Mutations in a nanobody designed against PilT

The nanobody covered a largely helical surface of the twitching motility protein PilT from Parazoarcus communis, where nonpolar and aromatic side chains lay among polar ones, with short loops alongside. All structures and mutational effects were computed, and none was measured experimentally.

Target sequence: MNSMTTVCVDTNIWVYALTRPTSGDPSRHERAQQAIQATESVLITPQIINELGFVLRRKQGWQDAELRPFIEQLQSDCRLHIPSAQWHLLALDLRNAHRLAYWDSLIVAAAIEAGCDTLLSEDMHDGHTLPGIRILNPLV

Starting nanobody: QVQLQESGGGLVQPGGSLRLSCAASGSDSIFLVMGWYRQPPGKQREWVATIFLNGDKNYADSVKGRFAISRDNAKNTVYLQMNDLKPEDTAVYYCNAWLILDLSWGQGTQVTVSS

Folding the sequences together gives this model.
Amino acid sequence: MNSMTTVCVDTNIWVYALTRPTSGDPSRHERAQQAIQATESVLITPQIINELGFVLRRKQGWQDAELRPFIEQLQSDCRLHIPSAQWHLLALDLRNAHRLAYWDSLIVAAAIEAGCDTLLSEDMHDGHTLPGIRILNPLV
Amino acid sequence: QVQLQESGGGLVQPGGSLRLSCAASGSDSIFLVMGWYRQPPGKQREWVATIFLNGDKNYADSVKGRFAISRDNAKNTVYLQMNDLKPEDTAVYYCNAWLILDLSWGQGTQVTVSS
């Protein structure tokens, strides 16, 4: 019986994969895209979808005409995890024990609850292992 | 499954123009990112241009100002307009298209720029 590796992808990694780099160097875009496409199972959450909608629309100029088919594709290809009633309390425990920033702790808590092995993130402590999850920066 | 088919390649004189097309079939999904790559004779495949879902574009320095990428989302098609072609643009040109967990490649179309 094959085990499936489930990876949670932080909002910034998605944005690098979906948008033009601000320099002429495509390496961050390519690395982010490759990291996502190499994954057997990608986890998304309502928080990540909400953050993507805000960033892509308000800061990257996307219109609803692009957002709708993108969100439909996420729902089709990714595993949507709806956090439990314990989500925020788990996040506060992680924050206290590991000194995470508040919004980061919510992402990590949802990923742990969903059974993810890995969280891809640019800004969280690359290479650090938290109980139950590894944080990796795919852009380096 | 998704199939990508390039067309529009051929033999052209230096300074000439060609328009490549790459059409997707086998899926109603919209591609998030589409691109063109080329493999010159005896060399590794290299990136040429990328177009993003919102229409933003990025180009390799060697083709800026001469090549233009575009897409038609209704047709699931990406294009490459190549102007002021040079012998060093001779290559097999490939398109690709990204859906979240899948990256699809076309089979390639030959472009030859020769006197």

Residues were numbered sequentially along each chain, without an antibody numbering scheme. Each design was compared with its parent, the best design up to that point.

Modeling suggested that, upon Ser29Ile + Val33Ile, the binder lost much of its affinity. In CDR1, Ser29 had hydrogen-bonded to target Gln73 and Val33 had rested against target His29, but the variant could not be placed reliably. Isoleucine removed a hydroxyl at one site and added bulk at the other, and either could have been responsible.

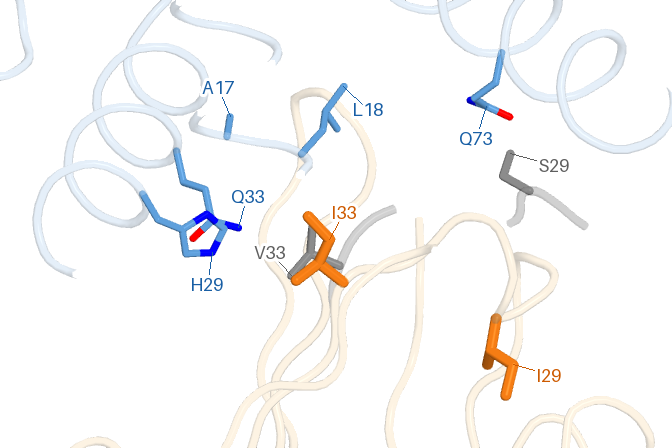
Ser29Ile + Val33Ile near target Gln73 and His29, with old side chains in gray, new ones in orange and target residues in blue. The close-ups each come from a single predicted structure, whose polar contacts are dashed; the text goes by what most predictions agree on, which may be fewer bonds.

Relative to the parent, Lys57Gln + Trp98Asn probably bound far worse. No dependable complex emerged. Lys57 in CDR2 had bonded to target Arg20 through its backbone, which glutamine could also supply. Suspicion therefore fell more on replacing CDR3 Trp98, which had covered target Ala17, Gln33 and Ile36, with a small polar residue.

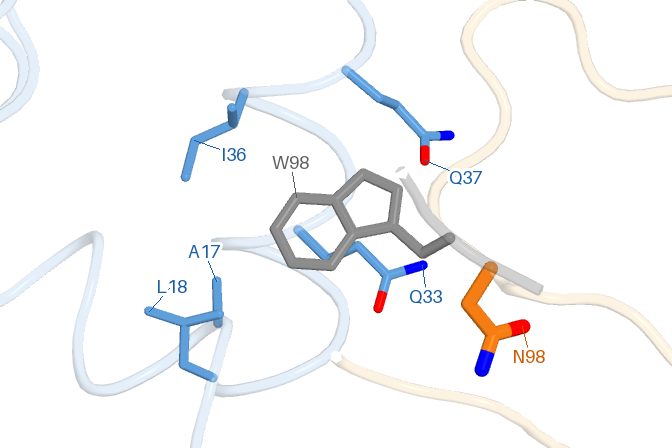
Trp98Asn overlaid on the parent's pose, near target Ala17, Gln33 and Ile36.

Predicted affinity increased following Trp98Phe, and this design became the parent. The smaller ring kept target Gln33 and Ile36, left Ala17, and reached Leu18 and Gln37. CDR1 also gained contacts: Ile30 formed a backbone hydrogen bond to target Gln73, Leu32 touched the same residue, and Val33 met target Leu18. A compact nonpolar ring may have let both loops settle closer.

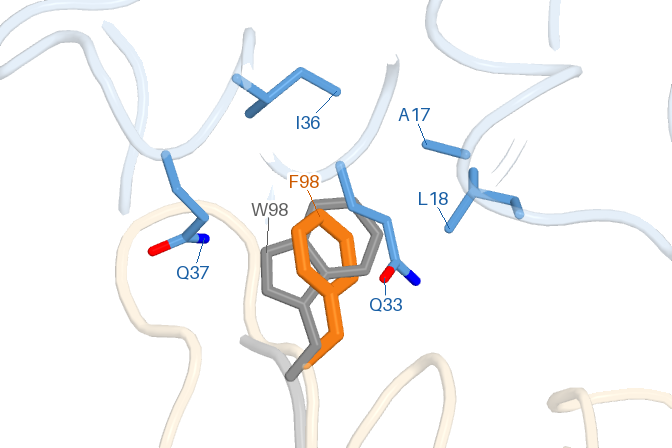
Trp98Phe among target Ala17, Leu18, Gln33, Ile36 and Gln37.

Computationally, the binder carrying Phe52Ile + Phe98Gly bound very unfavorably compared with the parent. Its position on the target was uncertain. Phe52 in CDR2 had lain across target Leu18, Thr19, Arg20 and His29, so the two mutations together removed both rings flanking Leu18, presumably at a large cost in buried surface.

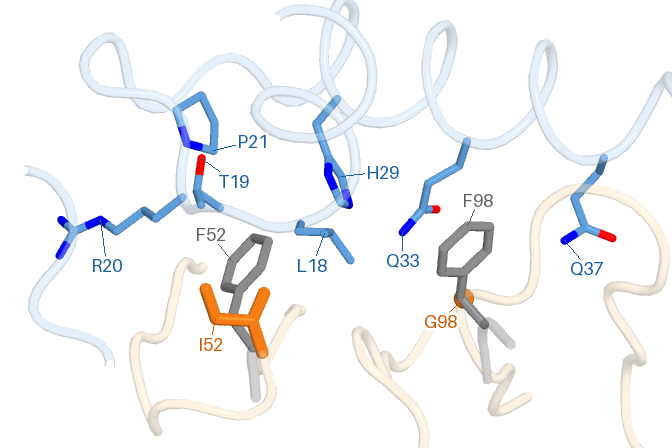
Phe52Ile + Phe98Gly overlaid on the parent's pose, near target Leu18, Arg20, His29 and Gln33.

Upon Lys57Thr + Phe98Tyr, the models indicated a large loss of affinity. They gave no trustworthy binding mode. The added hydroxyl may have been poorly accommodated near target Leu18 and Ile36, or branched threonine may have disturbed the backbone bond to target Arg20.

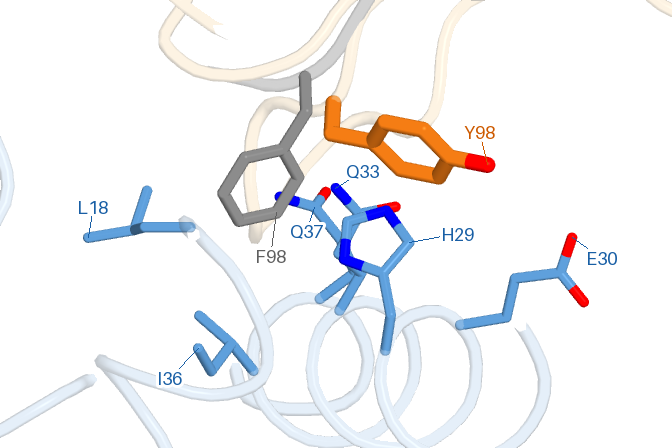
Phe98Tyr overlaid on the parent's pose, near target Leu18, Gln33 and Ile36.

Asn54Tyr probably bound far worse than the parent. Asn54 in CDR2 had hydrogen-bonded to the backbone of target Gln60 while resting against Trp62, and this mutation alone left the complex poorly defined. The site appeared to suit a short amide, whose bonding geometry a bulky ring could not easily reproduce.

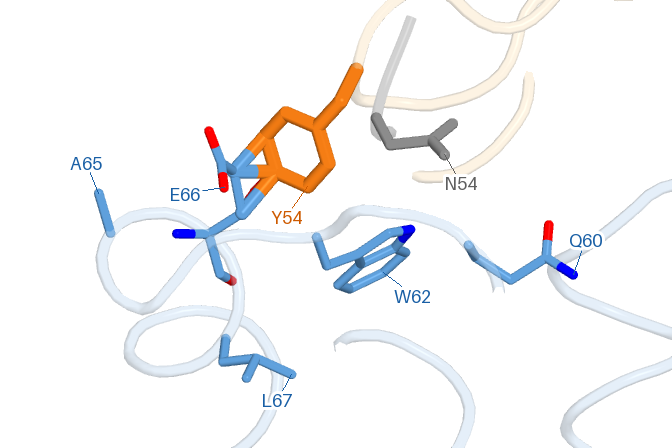
Asn54Tyr near target Gln60, Trp62 and Glu66.

Following Lys57Trp + Ile100Thr, computed affinity decreased sharply. No reliable placement was found. Ile100 in CDR3 had nestled among target Trp14, Gln73, Leu74 and Asp77, with a backbone bond to Gln37. Smaller, polar threonine would probably fill this partly hydrophobic site less well, although tryptophan near target Arg20 could also have interfered.

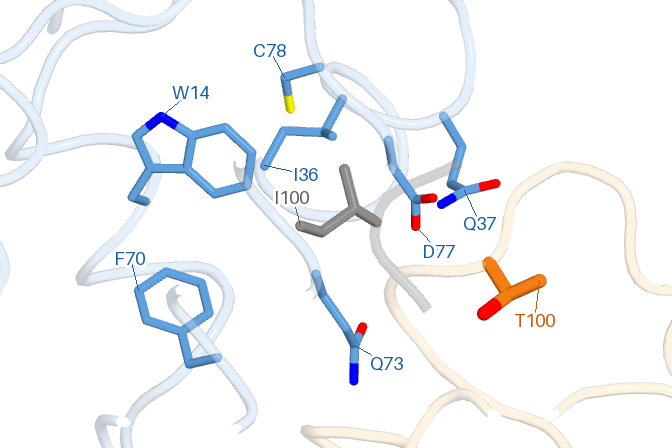
Ile100Thr overlaid on the parent's pose, near target Trp14, Gln73 and Asp77.

In the calculations, Ser29His + Phe52Tyr bound favorably compared with the parent, and both mutations were carried forward. Binder His29 lay against target Gln73, as serine had in the parent, and Tyr52 kept the phenylalanine's contacts with target Leu18, Thr19, Arg20 and His29. Ile100 gained a backbone hydrogen bond to target Gln73. With their partners unchanged, neither side chain clearly explained the improvement.

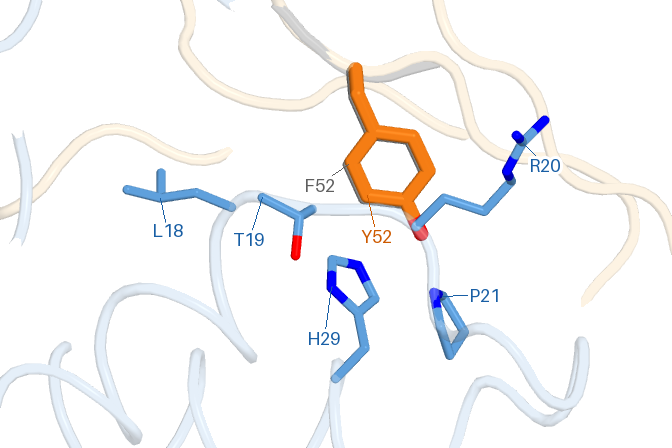
Phe52Tyr beside target Leu18, Thr19, Arg20 and His29.

Modeling suggested that the binder gained affinity upon Phe31Pro + Val33Thr, making this design the new parent. Position 31 had no persistent target contact before or after, though proline may have stiffened CDR1. Threonine, shaped like valine but bearing a hydroxyl, exchanged packing on target Leu18 and His29 for a hydrogen bond to target Gln33. Elsewhere, binder His29 bonded to target Ser76, Asp56 formed a salt bridge with target Arg20, and Phe98 reached target Ala17. The two mutations' contributions could not be separated.

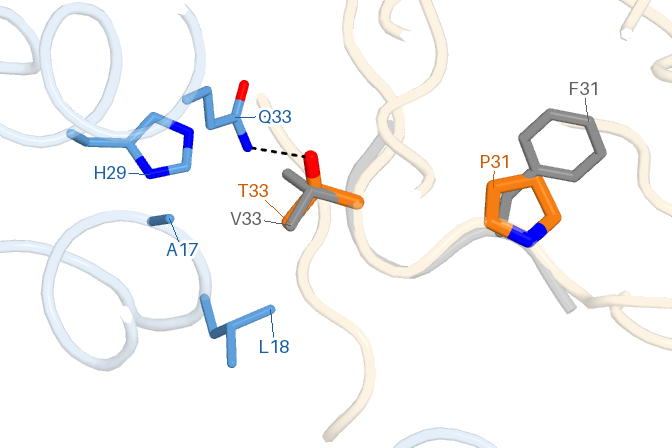
Phe31Pro + Val33Thr with target Ala17, Leu18, His29 and Gln33.

Against this parent, Leu32Arg + Tyr52Ile probably bound much worse. The variant had no well-defined position on the target. Leu32 in CDR1 had packed against target Leu18, Phe70 and Gln73, a largely nonpolar setting likely to disfavor a charge, while isoleucine at 52 removed the flat ring beside target Arg20 and His29.

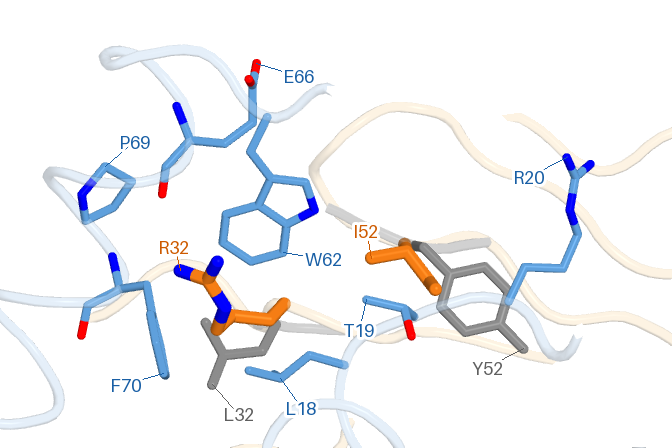
Leu32Arg + Tyr52Ile overlaid on the parent's pose, near target Leu18, Arg20 and Phe70.

Predicted affinity was roughly maintained following Ile30Arg, and the parent was kept. Arginine lost the contact with target Pro69 but preserved the backbone bond to Gln73, while the salt bridge from binder Asp56 to target Arg20 disappeared. The main chain seemed to matter more than the side chain at this CDR1 position.

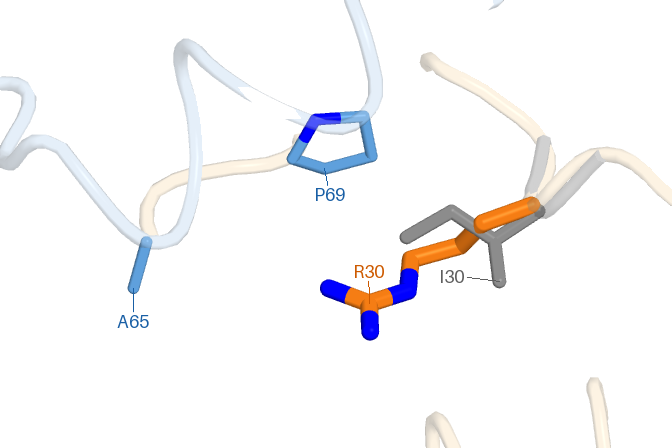
Ile30Arg near target Ala65 and Pro69.

Computationally, Tyr52Phe + Leu53Pro bound comparably to the parent and was not adopted. Phe52 kept the tyrosine's partners, suggesting that the hydroxyl was dispensable. Pro53 retained target Trp62 but, unlike leucine, did not reach Glu66. CDR3 traded contacts, gaining packing on target Leu18, Phe70 and Val42 while losing Ala17 and two interactions with Gln73.

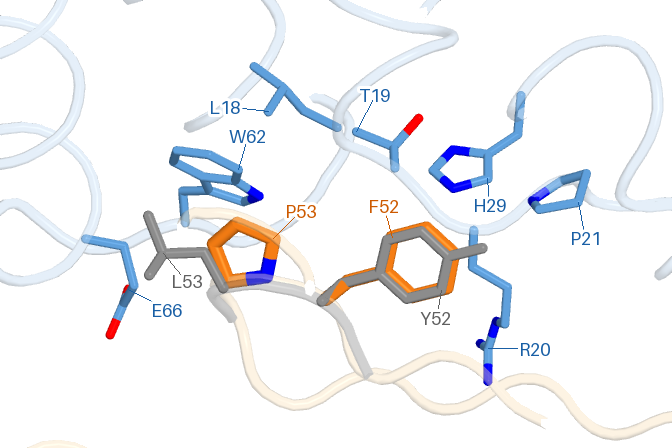
Tyr52Phe + Leu53Pro near target Leu18, Arg20, Trp62 and Glu66.

Upon Asp56Tyr + Phe98Asp, the modeled binder lost a great deal of affinity. No credible complex was obtained. Tyrosine removed the CDR2 charge that had paired with target Arg20, and aspartate introduced one where the ring had covered target Ala17, Gln33 and Ile36. Both changes were plausibly costly.

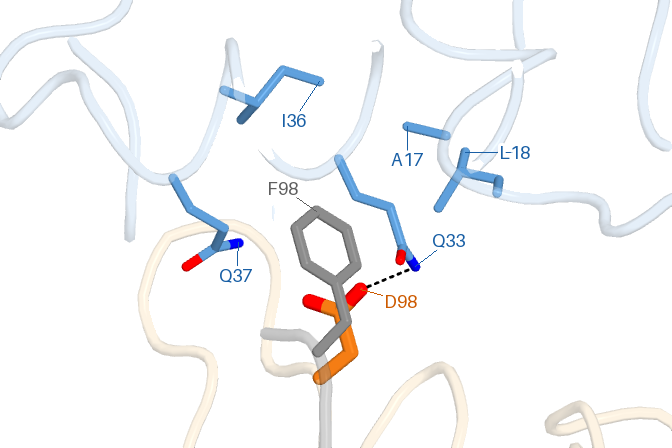
Phe98Asp near target Ala17, Gln33 and Ile36.

Relative to the parent, Phe98Arg probably bound far worse. Arginine still touched target Gln33 and hydrogen-bonded to Gln37, but left Ala17 and Ile36. Binder Tyr52 gained a bond to target His29, whereas Thr33 lost its bond to target Gln33 and framework Tyr37 lost target Glu30. As a single mutation, this indicated that new polar bonds could not make up for the ring.

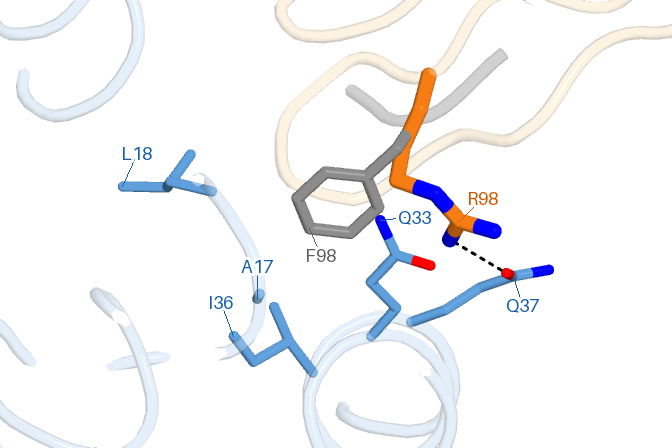
Phe98Arg among target Ala17, Gln33, Ile36 and Gln37.

Expected affinity fell steeply following Phe98Glu + Leu101Lys. Glu98 hydrogen-bonded to target Gln33 but gave up Ala17 and Ile36, and Lys101 in CDR3 exchanged leucine's contact with target Asp77 for a bond to the backbone of Thr39. Framework Tyr37 and Trp47 lost target Glu30 and Pro26, respectively. Again, added hydrogen bonds apparently failed to offset lost packing.

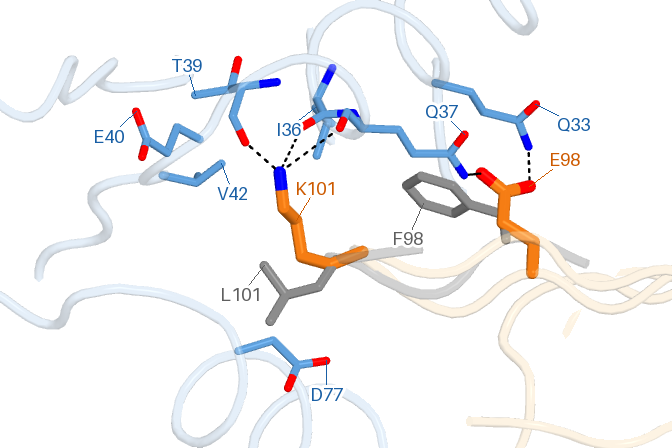
Phe98Glu + Leu101Lys near target Gln33, Ile36, Thr39 and Asp77.

The binder carrying Leu32Asn + Phe98Ser was computed to bind very unfavorably compared with the parent. It could not be positioned with confidence. Polar residues replaced the leucine on target Leu18 and Phe70 and the ring on target Ala17 and Ile36, probably leaving both nonpolar patches poorly covered.

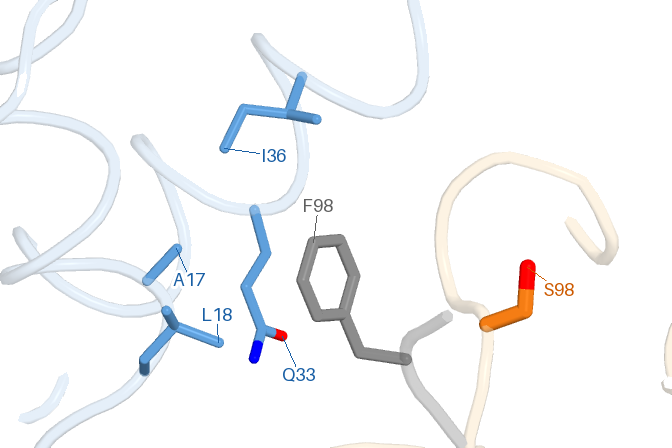
Phe98Ser overlaid on the parent's pose, near target Ala17, Leu18, Gln33 and Ile36.

Modeling suggested that the binder retained about the same affinity upon Leu99Tyr, so the parent stood. Leu99 in CDR3 had rested on target Gln73, which tyrosine only grazed, implying that this contact contributed little.

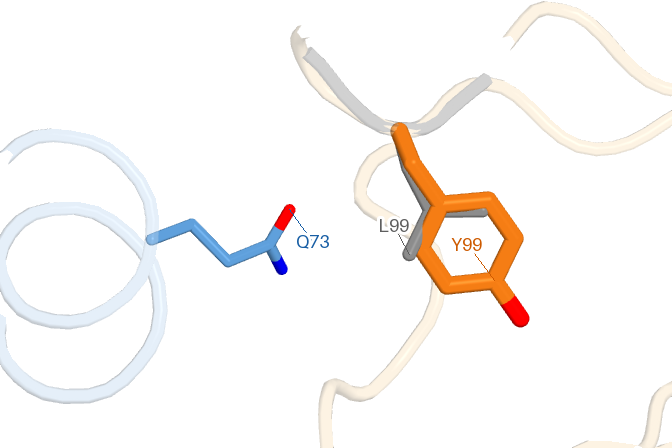
Leu99Tyr beside target Gln73.

The best design overall carried Ser29His + Phe31Pro + Val33Thr + Phe52Tyr + Trp98Phe. It was predicted to bind far better than the starting nanobody, with a confidently modeled interface.

Final nanobody: QVQLQESGGGLVQPGGSLRLSCAASGSDHIPLTMGWYRQPPGKQREWVATIYLNGDKNYADSVKGRFAISRDNAKNTVYLQMNDLKPEDTAVYYCNAFLILDLSWGQGTQVTVSS

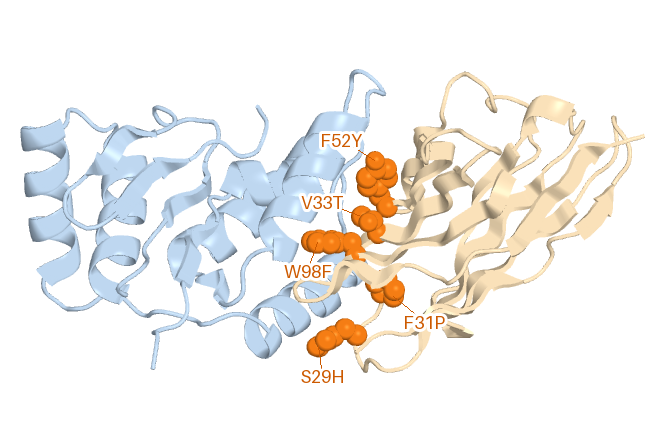
The final complex, with the target in pale blue, the binder in pale orange and side chains differing from the start as orange spheres.

The predictions favored nonpolar packing ringed by short polar contacts. The clearest preferences were phenylalanine at binder position 98, over target Ala17, Gln33 and Ile36, and asparagine rather than tyrosine at 54, against the backbone of target Gln60. Paired mutations gave less direct support for leucine at 32 on target Leu18 and Phe70, an aromatic ring at 52 beside target Arg20, and isoleucine at 100 near target Trp14 and Leu74. The favored design also paired binder His29, Thr33 and Asp56 with target Ser76, Gln33 and Arg20, respectively, while binder positions 30, 53 and 99 tolerated the substitutions tried. The models argued against charged or small residues at 98 and, more tentatively, against polar residues at 32 or 100 and any mutation of Lys57, which was never varied alone.